Interviewer: The target is a phage gp6-like head-tail connector protein from Burkholderiaceae: MSDLITLAQAKAQLRITDTDSDTELADLIMAASAIVVGYLKTEAAATYTAATVPAHIRTSVLLVLASLYEDREGANDPIGPAVQSLLMRDRDPALV

The starting nanobody, numbered sequentially along its chain, is: QLQLVESGGGLVQAGGSMRLSCAASGFIYAYAMGWHRQAPGKQRELVAKIQAGRTYYDDSVKGRFTISRDNTKNTVYLQMNSLKVEDTAVYYCAARVYEDLRWRDYWGQGTQVTVSS

Co-folded model of the target and the binder:
């Protein structure tokens, strides 16, 4: 499974301009990508890259990334209403 | 399914060093991975964890222990330096993953670390 967003995209989402968080962001990118791919559970989602991912899925990964960035304890559900709405038509129907 | 396998434990003299490894099997990225320990007669306590690139250490090990995670994100390591007899415990790997619409925690079987004086 590949990262679905780039470091530059993550920084833009979070309005980070320096390199102090680059290691943290790299891990958050991987976590957010894995969470969205796992939520979709489709064969197509497992093959996306940052270059091939549809825009609405990329937006979902960015929203999950932002949620994880603000939630230091991992206590909250990173798949919120906005992400659920964006991904509604892409989710595996067998799980509906 | 996620399975955690610890390795690297054993006997070491006080002041020595030891490196623990924990490999996650399965094709998922764990949001957090870390180490807990349980000494005889005591409750299990957090030693160190990596949570999305952020590291956390118990005060008793800060400066002596270093947690790291490889680029594949399937393996976490605990480098333990300046070991003390008080560090003697069973060390458990733990991982936190988001799956099936919830956060889930997984635990390894544990590896014994014994520090002799």
């Amino acid at each position: 499974m590949s990262d679905l967003i780039t470091l530059a995209q993550a920084k833009a989402q979070l309005r980070i301009t320096d390199t102090d968080s680059d290691t943290e962001l790299a891990d958050l990118i991987m976590a957010a990508s894995a969470i969205v791919v796992g939520y979709l559970k489709t064969e197509a989602a497992a093959t996306y890259t940052a270059a091939t991912v549809p825009a609405h899925i990329r937006t979902s990964v960015l929203l999950v990334l932002a949620s994880l960035y603000e939630d230091r304890e991992g206590a909250n559900d990173p798949i919120g209403p906005a992400v659920q709405s964006l991904l509604m038509r892409d989710r595996d129907p067998a799980l509906v | 399914q996620l399975q955690l396998v610890e390795s690297g434990g054993g006997l070491v003299q006080a002041g020595g060093s030891m490196r623990l490894s924990c490999a996650a099997s399965g094709f998922i990225y764990a949001y957090a991975m870390g180490w807990h320990r349980q000494a005889p007669g005591k409750q299990r306590e957090l030693v160190a964890k990596i949570q999305a690139g952020r590291t956390y250490y118990d005060d008793s090990v800060k400066g002596r222990f270093t947690i790291s995670r490889d680029n594949t994100k399937n393996t976490v390591y605990l480098q333990m330096n300046s070991l003390k007899v008080e560090d003697t415990a069973v060390y458990y790997c733990a991982a936190r993953v988001y799956e099936d619409l919830r956060w889930r925690d997984y635990w390894g079987q544990g590896t014994q670390v014994t520090v002799s004086s």

Designer: Every structure and binding outcome here comes from prediction rather than measurement.

Interviewer: The first step mutates the binder with Gly53→His + Tyr98→Leu. In CDR2, Gly53's backbone hydrogen-bonds to target Asp27. In CDR3, Tyr98 lies against target Ile35, Asp77, Pro78 and Ile79, hydrogen-bonding to Asp77. Does this improve binding?

Designer: No, it is a large predicted regression, with no reliable pose. Crowding at 53 or losing the ring at 98 could be responsible. The starting design remains our template, the best design so far.

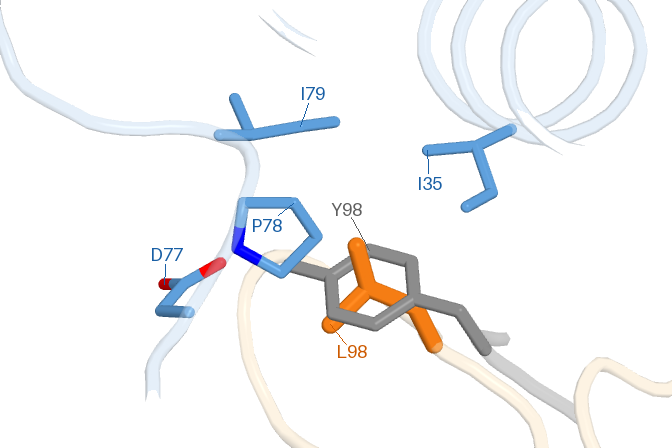
Tyr98→Leu beside target Ile35, Asp77, Pro78 and Ile79, with the old side chain gray, the new one orange and target residues blue. The close-ups each come from a single predicted structure, whose polar contacts are dashed; the description keeps to bonds found in a majority of the models.

Interviewer: Binder Tyr29, in CDR1, touches target Met30 and Ala31 and hydrogen-bonds to Asp27's backbone. Binder Asp100, in CDR3, forms a salt bridge with target Lys41. How would Tyr29→Trp + Asp100→Leu change engagement?

Designer: It greatly weakens predicted engagement, leaving the binder's placement uncertain. The larger ring may fit poorly, and leucine cannot pair with a charge.

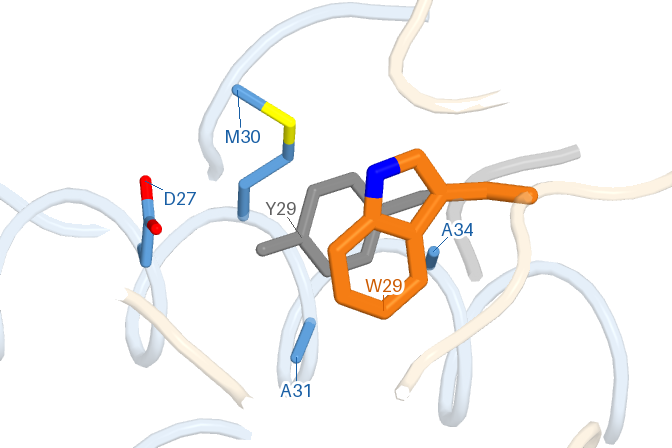
Tyr29→Trp beside target Asp27, Met30, Ala31 and Ala34.

Interviewer: Binder Phe27 has no stable contact, Ile50 grazes target Asp27, and Ala52 touches target Leu28. Will Phe27→Met + Ile50→Thr + Ala52→Val let it engage more strongly?

Designer: No, less strongly in the model. Val52 touches target Asp27 and Leu28, while the other two make no lasting contact. These contacts don't explain the decline.

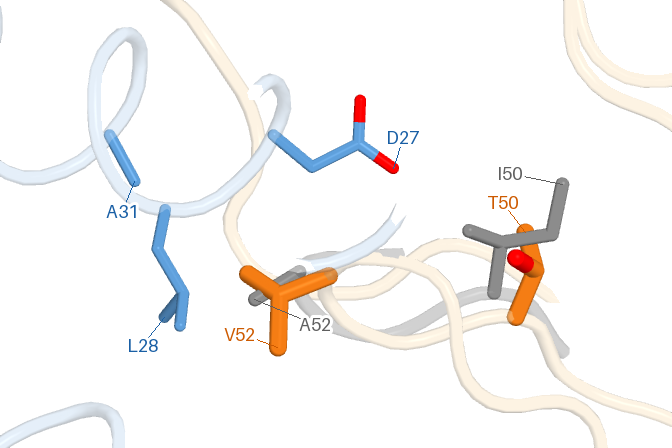
Ala52→Val and Ile50→Thr near target Asp27, Leu28 and Ala31.

Interviewer: Binder Tyr31, in CDR1, rests on target Leu68, and Gly53 bonds to target Asp27. Is Tyr31→Trp + Gly53→Glu harmful or helpful?

Designer: Harmful, as predicted, despite added contacts. Trp31 reaches target Leu28, Ala31, Leu68 and Arg72. Glu53 keeps the backbone bond but brings a negative charge near target Asp27, so repulsion may outweigh the extra packing.

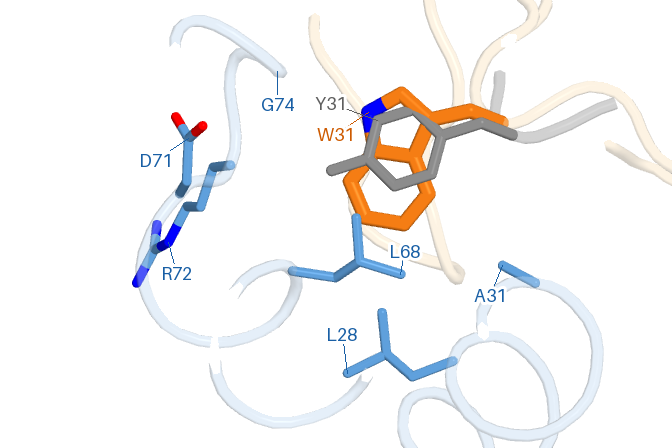
Tyr31→Trp among target Leu28, Ala31, Leu68 and Arg72.

Interviewer: Binder Arg96, in CDR3, hydrogen-bonds to target Gly74's backbone. Is Arg96→Lys affinity-enhancing, affinity-reducing or neutral?

Designer: It is predicted to enhance affinity, and becomes the template. Lysine sits against target Gly74 and bonds to the backbones of both Glu73 and Gly74. Its compact charged tip probably suits this loop's carbonyls better than arginine's broad one.

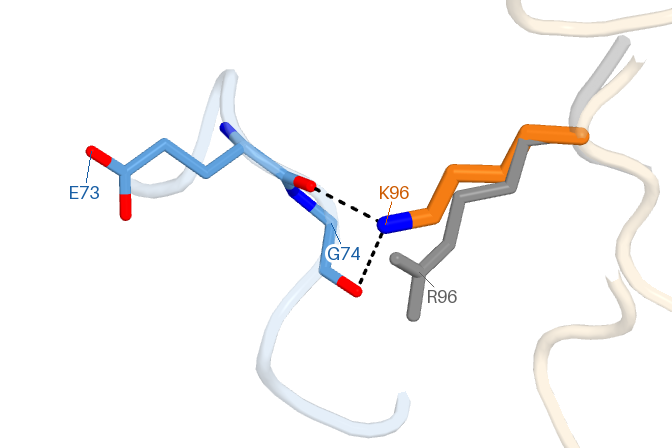
Arg96→Lys beside target Glu73 and Gly74.

Interviewer: In CDR2, Gln51 bonds to target Arg72's backbone, while Arg54 touches that arginine and pairs with target Glu24. Binder Tyr98 bonds to target Asp77. Does Gln51→His + Arg54→Tyr + Tyr98→Phe undermine what the template does well?

Designer: Yes, it undermines predicted binding. His51 keeps its bond and Tyr54 hydrogen-bonds to target Glu24 and Arg72, but the salt bridge goes. Phe98 retains the packing without the hydroxyl's bond, and binder Lys96 loses target Gly74. Any of these losses could matter.

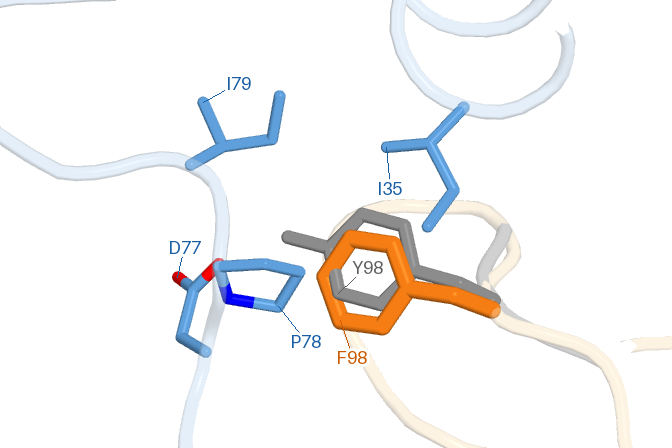
Tyr98→Phe beside target Ile35, Asp77, Pro78 and Ile79.

Interviewer: Next is Tyr31→Val + Tyr98→Val + Trp103→Leu. Tyr31 now touches target Ala31 and Leu68 and bonds to Arg72's backbone. Tyr98 covers the patch around target Pro78. Trp103, in CDR3, touches target Leu68, Gly74 and Pro78, bonding to the Gly74 and Asn76 backbones. Is this an improvement?

Designer: No, predicted binding regresses severely, with no trustworthy pose. Smaller aliphatic side chains probably cannot replace the rings' broad surfaces and hydrogen bonds, though no single mutation can be blamed.

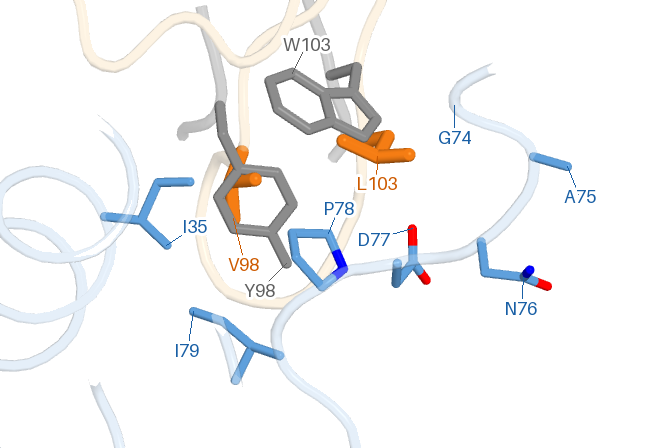
Trp103→Leu and Tyr98→Val near target Ile35 and the loop from Gly74 to Ile79.

Interviewer: How would Gly53→Leu alone change engagement, given glycine's backbone bond to target Asp27?

Designer: It weakens modelled engagement. Leucine touches target Thr23 but loses that bond, and new polar contacts elsewhere don't compensate. A bulky side chain may keep this turn from approaching the helix closely.

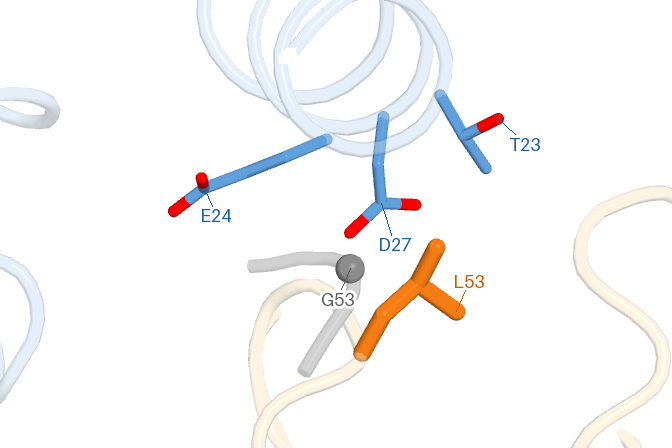
Gly53→Leu beside target Thr23, Glu24 and Asp27.

Interviewer: Binder Ile28 and Ala32 have no stable contacts, while Arg54 pairs with target Glu24 and touches target Arg72. Will Ile28→Pro + Ala32→Ser + Arg54→Ser make it engage more strongly?

Designer: No, it is expected to engage less strongly. Ser54 hydrogen-bonds to target Glu24 but gives up the salt bridge and packing. That may be the cost, although proline could also disturb CDR1.

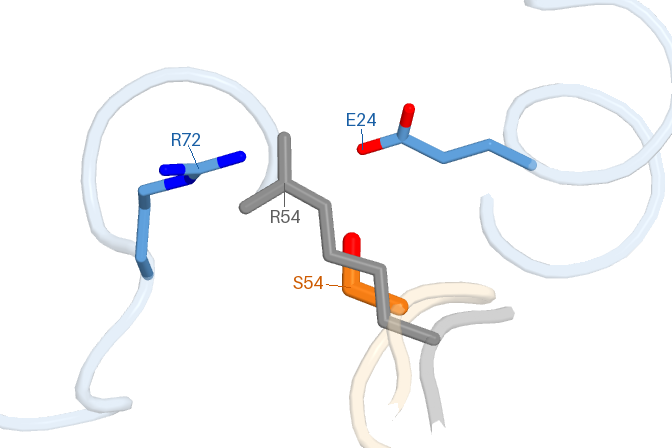
Arg54→Ser beside target Glu24 and Arg72.

Interviewer: In this template, Tyr29 lies across target Met30, Ala31 and Ala34. Does Tyr29→Met help or harm the complex?

Designer: The prediction is that it does great harm. Methionine keeps target Met30 and Ala34 but loses Ala31, and binder Lys96 stops packing against target Gly74. A flat ring probably covers this helix face better than a flexible chain.

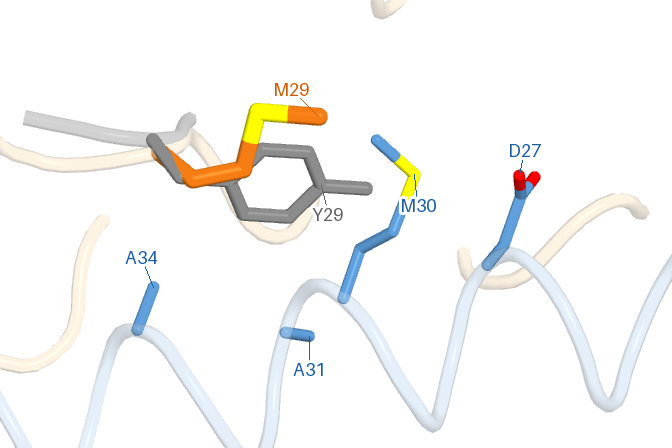
Tyr29→Met beside target Asp27, Met30, Ala31 and Ala34.

Interviewer: How would you classify Ile28→His + Ala32→Ser + Gln51→Tyr? Of the old residues, only Gln51 has a stable contact, its bond to target Arg72's backbone.

Designer: As affinity-enhancing in the prediction, so all three enter the template. Tyr51 lies against target Arg72 and Glu73 and hydrogen-bonds to Glu73, which also gains a salt bridge with binder Lys49. His28 and Ser32 make no lasting contact. The fuller hold on this loop is a plausible cause, but tyrosine's share isn't isolated.

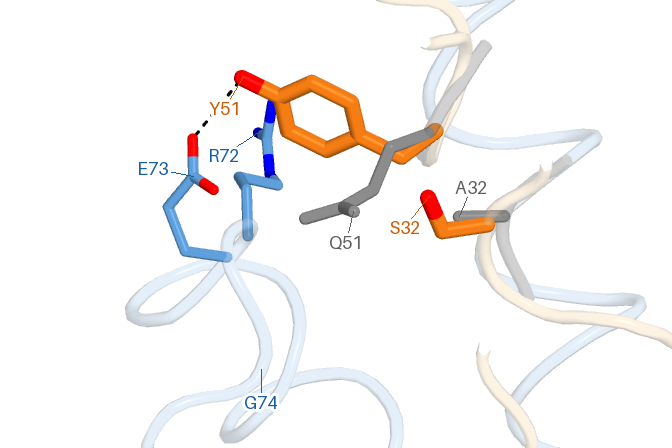
Gln51→Tyr and Ala32→Ser with target Arg72, Glu73 and Gly74.

Interviewer: Binder Tyr29 covers target Met30, Ala31 and Ala34, and Arg54 pairs with target Glu24. Does Tyr29→Ala + Arg54→His undermine the template?

Designer: Yes, badly, according to the model. Ala29 loses its hold on the helix, and His54 touches target Glu24 without a salt bridge. The binder's framework Lys73 also loses target Asp27 and Met30. The grip along this helix seems to loosen broadly.

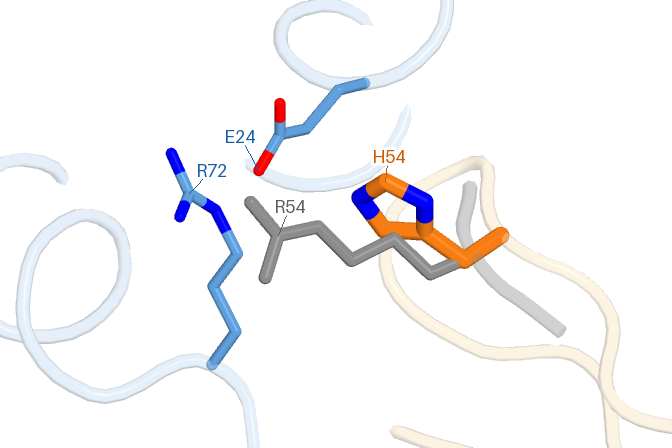
Arg54→His beside target Glu24 and Arg72.

Interviewer: Binder Tyr29 rests on that helix, Ala52 on target Leu28, and Trp103 on target Leu68 and the Gly74 loop. Does Tyr29→Val + Ala52→Lys + Trp103→Leu improve binding?

Designer: No, it is a major computed regression, without a dependable pose. Removing the rings probably costs packing, while lysine may force a long, charged chain into a small hydrophobic space.

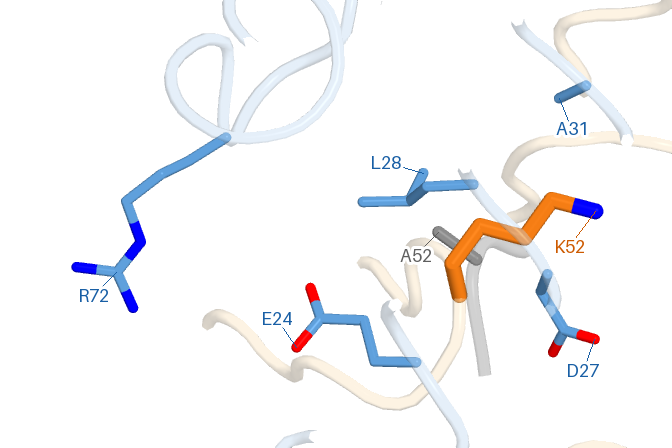
Ala52→Lys among target Glu24, Asp27, Leu28 and Arg72.

Interviewer: How would Tyr29→Trp + Ala52→Tyr change engagement? It enlarges the residues touching target Met30 and Leu28, respectively.

Designer: Predicted engagement weakens sharply, and no convincing arrangement emerges. Overcrowding is plausible at either position. Both variants containing Trp29 fare very poorly, but each carries another mutation.

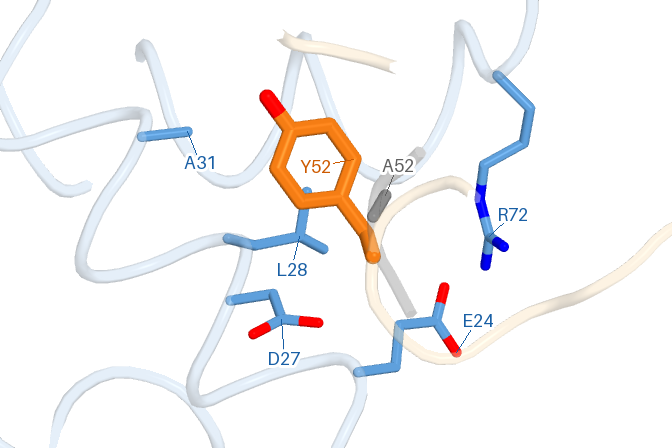
Ala52→Tyr among target Glu24, Asp27, Leu28 and Arg72.

Interviewer: Binder Tyr31 touches target Ala31, Leu68 and Arg72 and bonds to Arg72's backbone. Will Tyr31→Phe let it engage more strongly?

Designer: No, far less strongly in the prediction. Phenylalanine still touches target Leu68 and Arg72, but loses Ala31 and the hydrogen bond. Binder Lys96 also loses its bond to target Gly74. Only a hydroxyl is removed, which suggests that it helps align the binder with this loop.

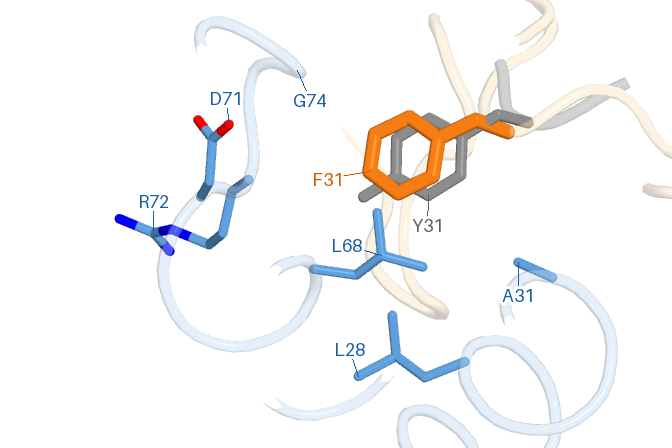
Tyr31→Phe among target Ala31, Leu68, Arg72 and Gly74.

Interviewer: Neither Ala30 in CDR1 nor Arg102 in CDR3 contacts the target consistently. Is Ala30→Pro + Arg102→Ser harmful or helpful?

Designer: Helpful to predicted binding, and both join the template. Pro30 has no stable contact, and Ser102 only brushes target Asp77. Nearby, binder His28 takes over target Ala34 from Tyr29, which now touches and hydrogen-bonds to target Asp27. Binder Lys73 loses its salt bridge and packing. Proline may favor a useful CDR1 shape, but the contacts don't settle the cause.

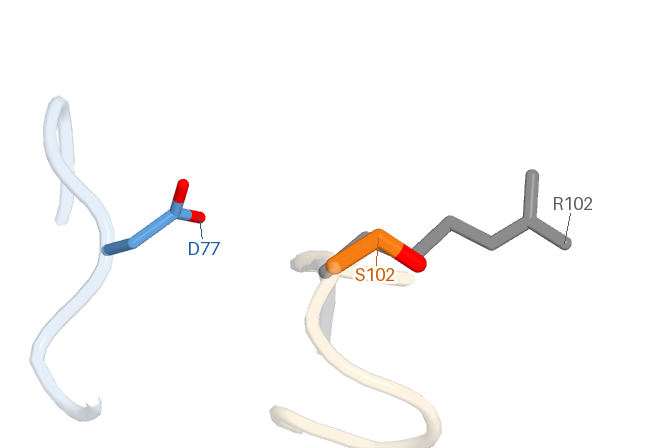
Arg102→Ser near target Asp77.

Interviewer: Binder Tyr29 now bonds to target Asp27, Lys96 to the target's Glu73 and Gly74 backbones, and Tyr98 to target Asp77. Does Tyr29→His + Lys96→Leu + Tyr98→Met enhance affinity, reduce it or leave it alone?

Designer: It greatly reduces expected affinity, and the binder cannot be placed reliably. Leucine and methionine cannot donate the old side-chain hydrogen bonds, and histidine may cover less of the helix.

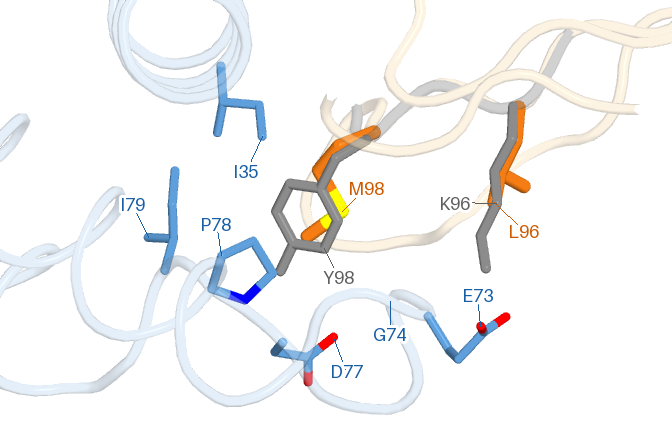
Tyr98→Met and Lys96→Leu, laid onto the earlier design's pose, near target Ile35, Glu73, Gly74 and Asp77.

Interviewer: In CDR3, Tyr98 covers target Ile35 and Asp77 through Ile79, Asp100 pairs with target Lys41, and Leu101 touches target Tyr39, Ile79 and Gln84. Does Tyr98→Ala + Asp100→Thr + Leu101→Ile undermine that?

Designer: Yes, it severely undermines modelled binding, leaving no credible pose. Losing a ring and a charge while reshaping a hydrophobic contact probably strips away too much of this loop's grip.

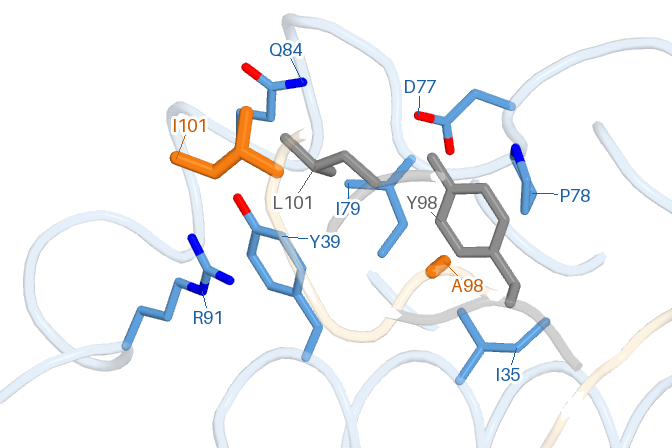
Tyr98→Ala and Leu101→Ile near target Ile35, Tyr39, Asp77, Ile79 and Gln84.

Interviewer: Which design is best overall?

Designer: The one carrying Ile28→His + Ala30→Pro + Ala32→Ser + Gln51→Tyr + Arg96→Lys + Arg102→Ser. It is predicted to bind far better than the start, with a confidently modelled interface: QLQLVESGGGLVQAGGSMRLSCAASGFHYPYSMGWHRQAPGKQRELVAKIYAGRTYYDDSVKGRFTISRDNTKNTVYLQMNSLKVEDTAVYYCAAKVYEDLSWRDYWGQGTQVTVSS

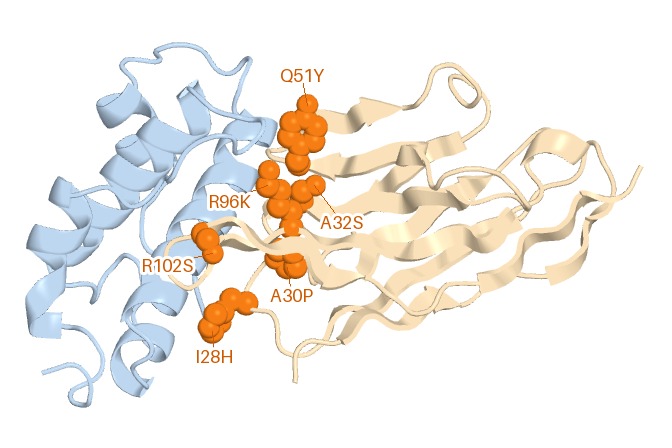
The final complex, with the target pale blue, the binder pale orange and side chains that differ from the start as orange spheres.

Interviewer: What does this target want from a binder?

Designer: The predictions favor aromatic side chains that both pack and hydrogen-bond. Single mutations support binder Tyr29 against the target helix around Met30, and binder Tyr31 with its hydroxyl at target Arg72's backbone. Binder Tyr98 and Trp103 appear to do similar work around target Pro78, though that evidence comes from combined mutations.

At the target's Arg72 to Gly74 loop, they favor lysine over arginine at binder position 96, and the best design adds Tyr51 and a salt bridge from Lys49. It also keeps binder Arg54 and Asp100 opposite target Glu24 and Lys41, and hydrophobic Leu101 against target Tyr39.

Small residues at binder positions 52 and 53 fare best, since every variant enlarging either does worse in the predictions. Avoid bulk there, negative charge beside target Asp27, and trimming the interface rings or their hydrogen-bonding groups. Residues without direct contacts are still worth varying, since changing them can shift how their neighbors meet the target.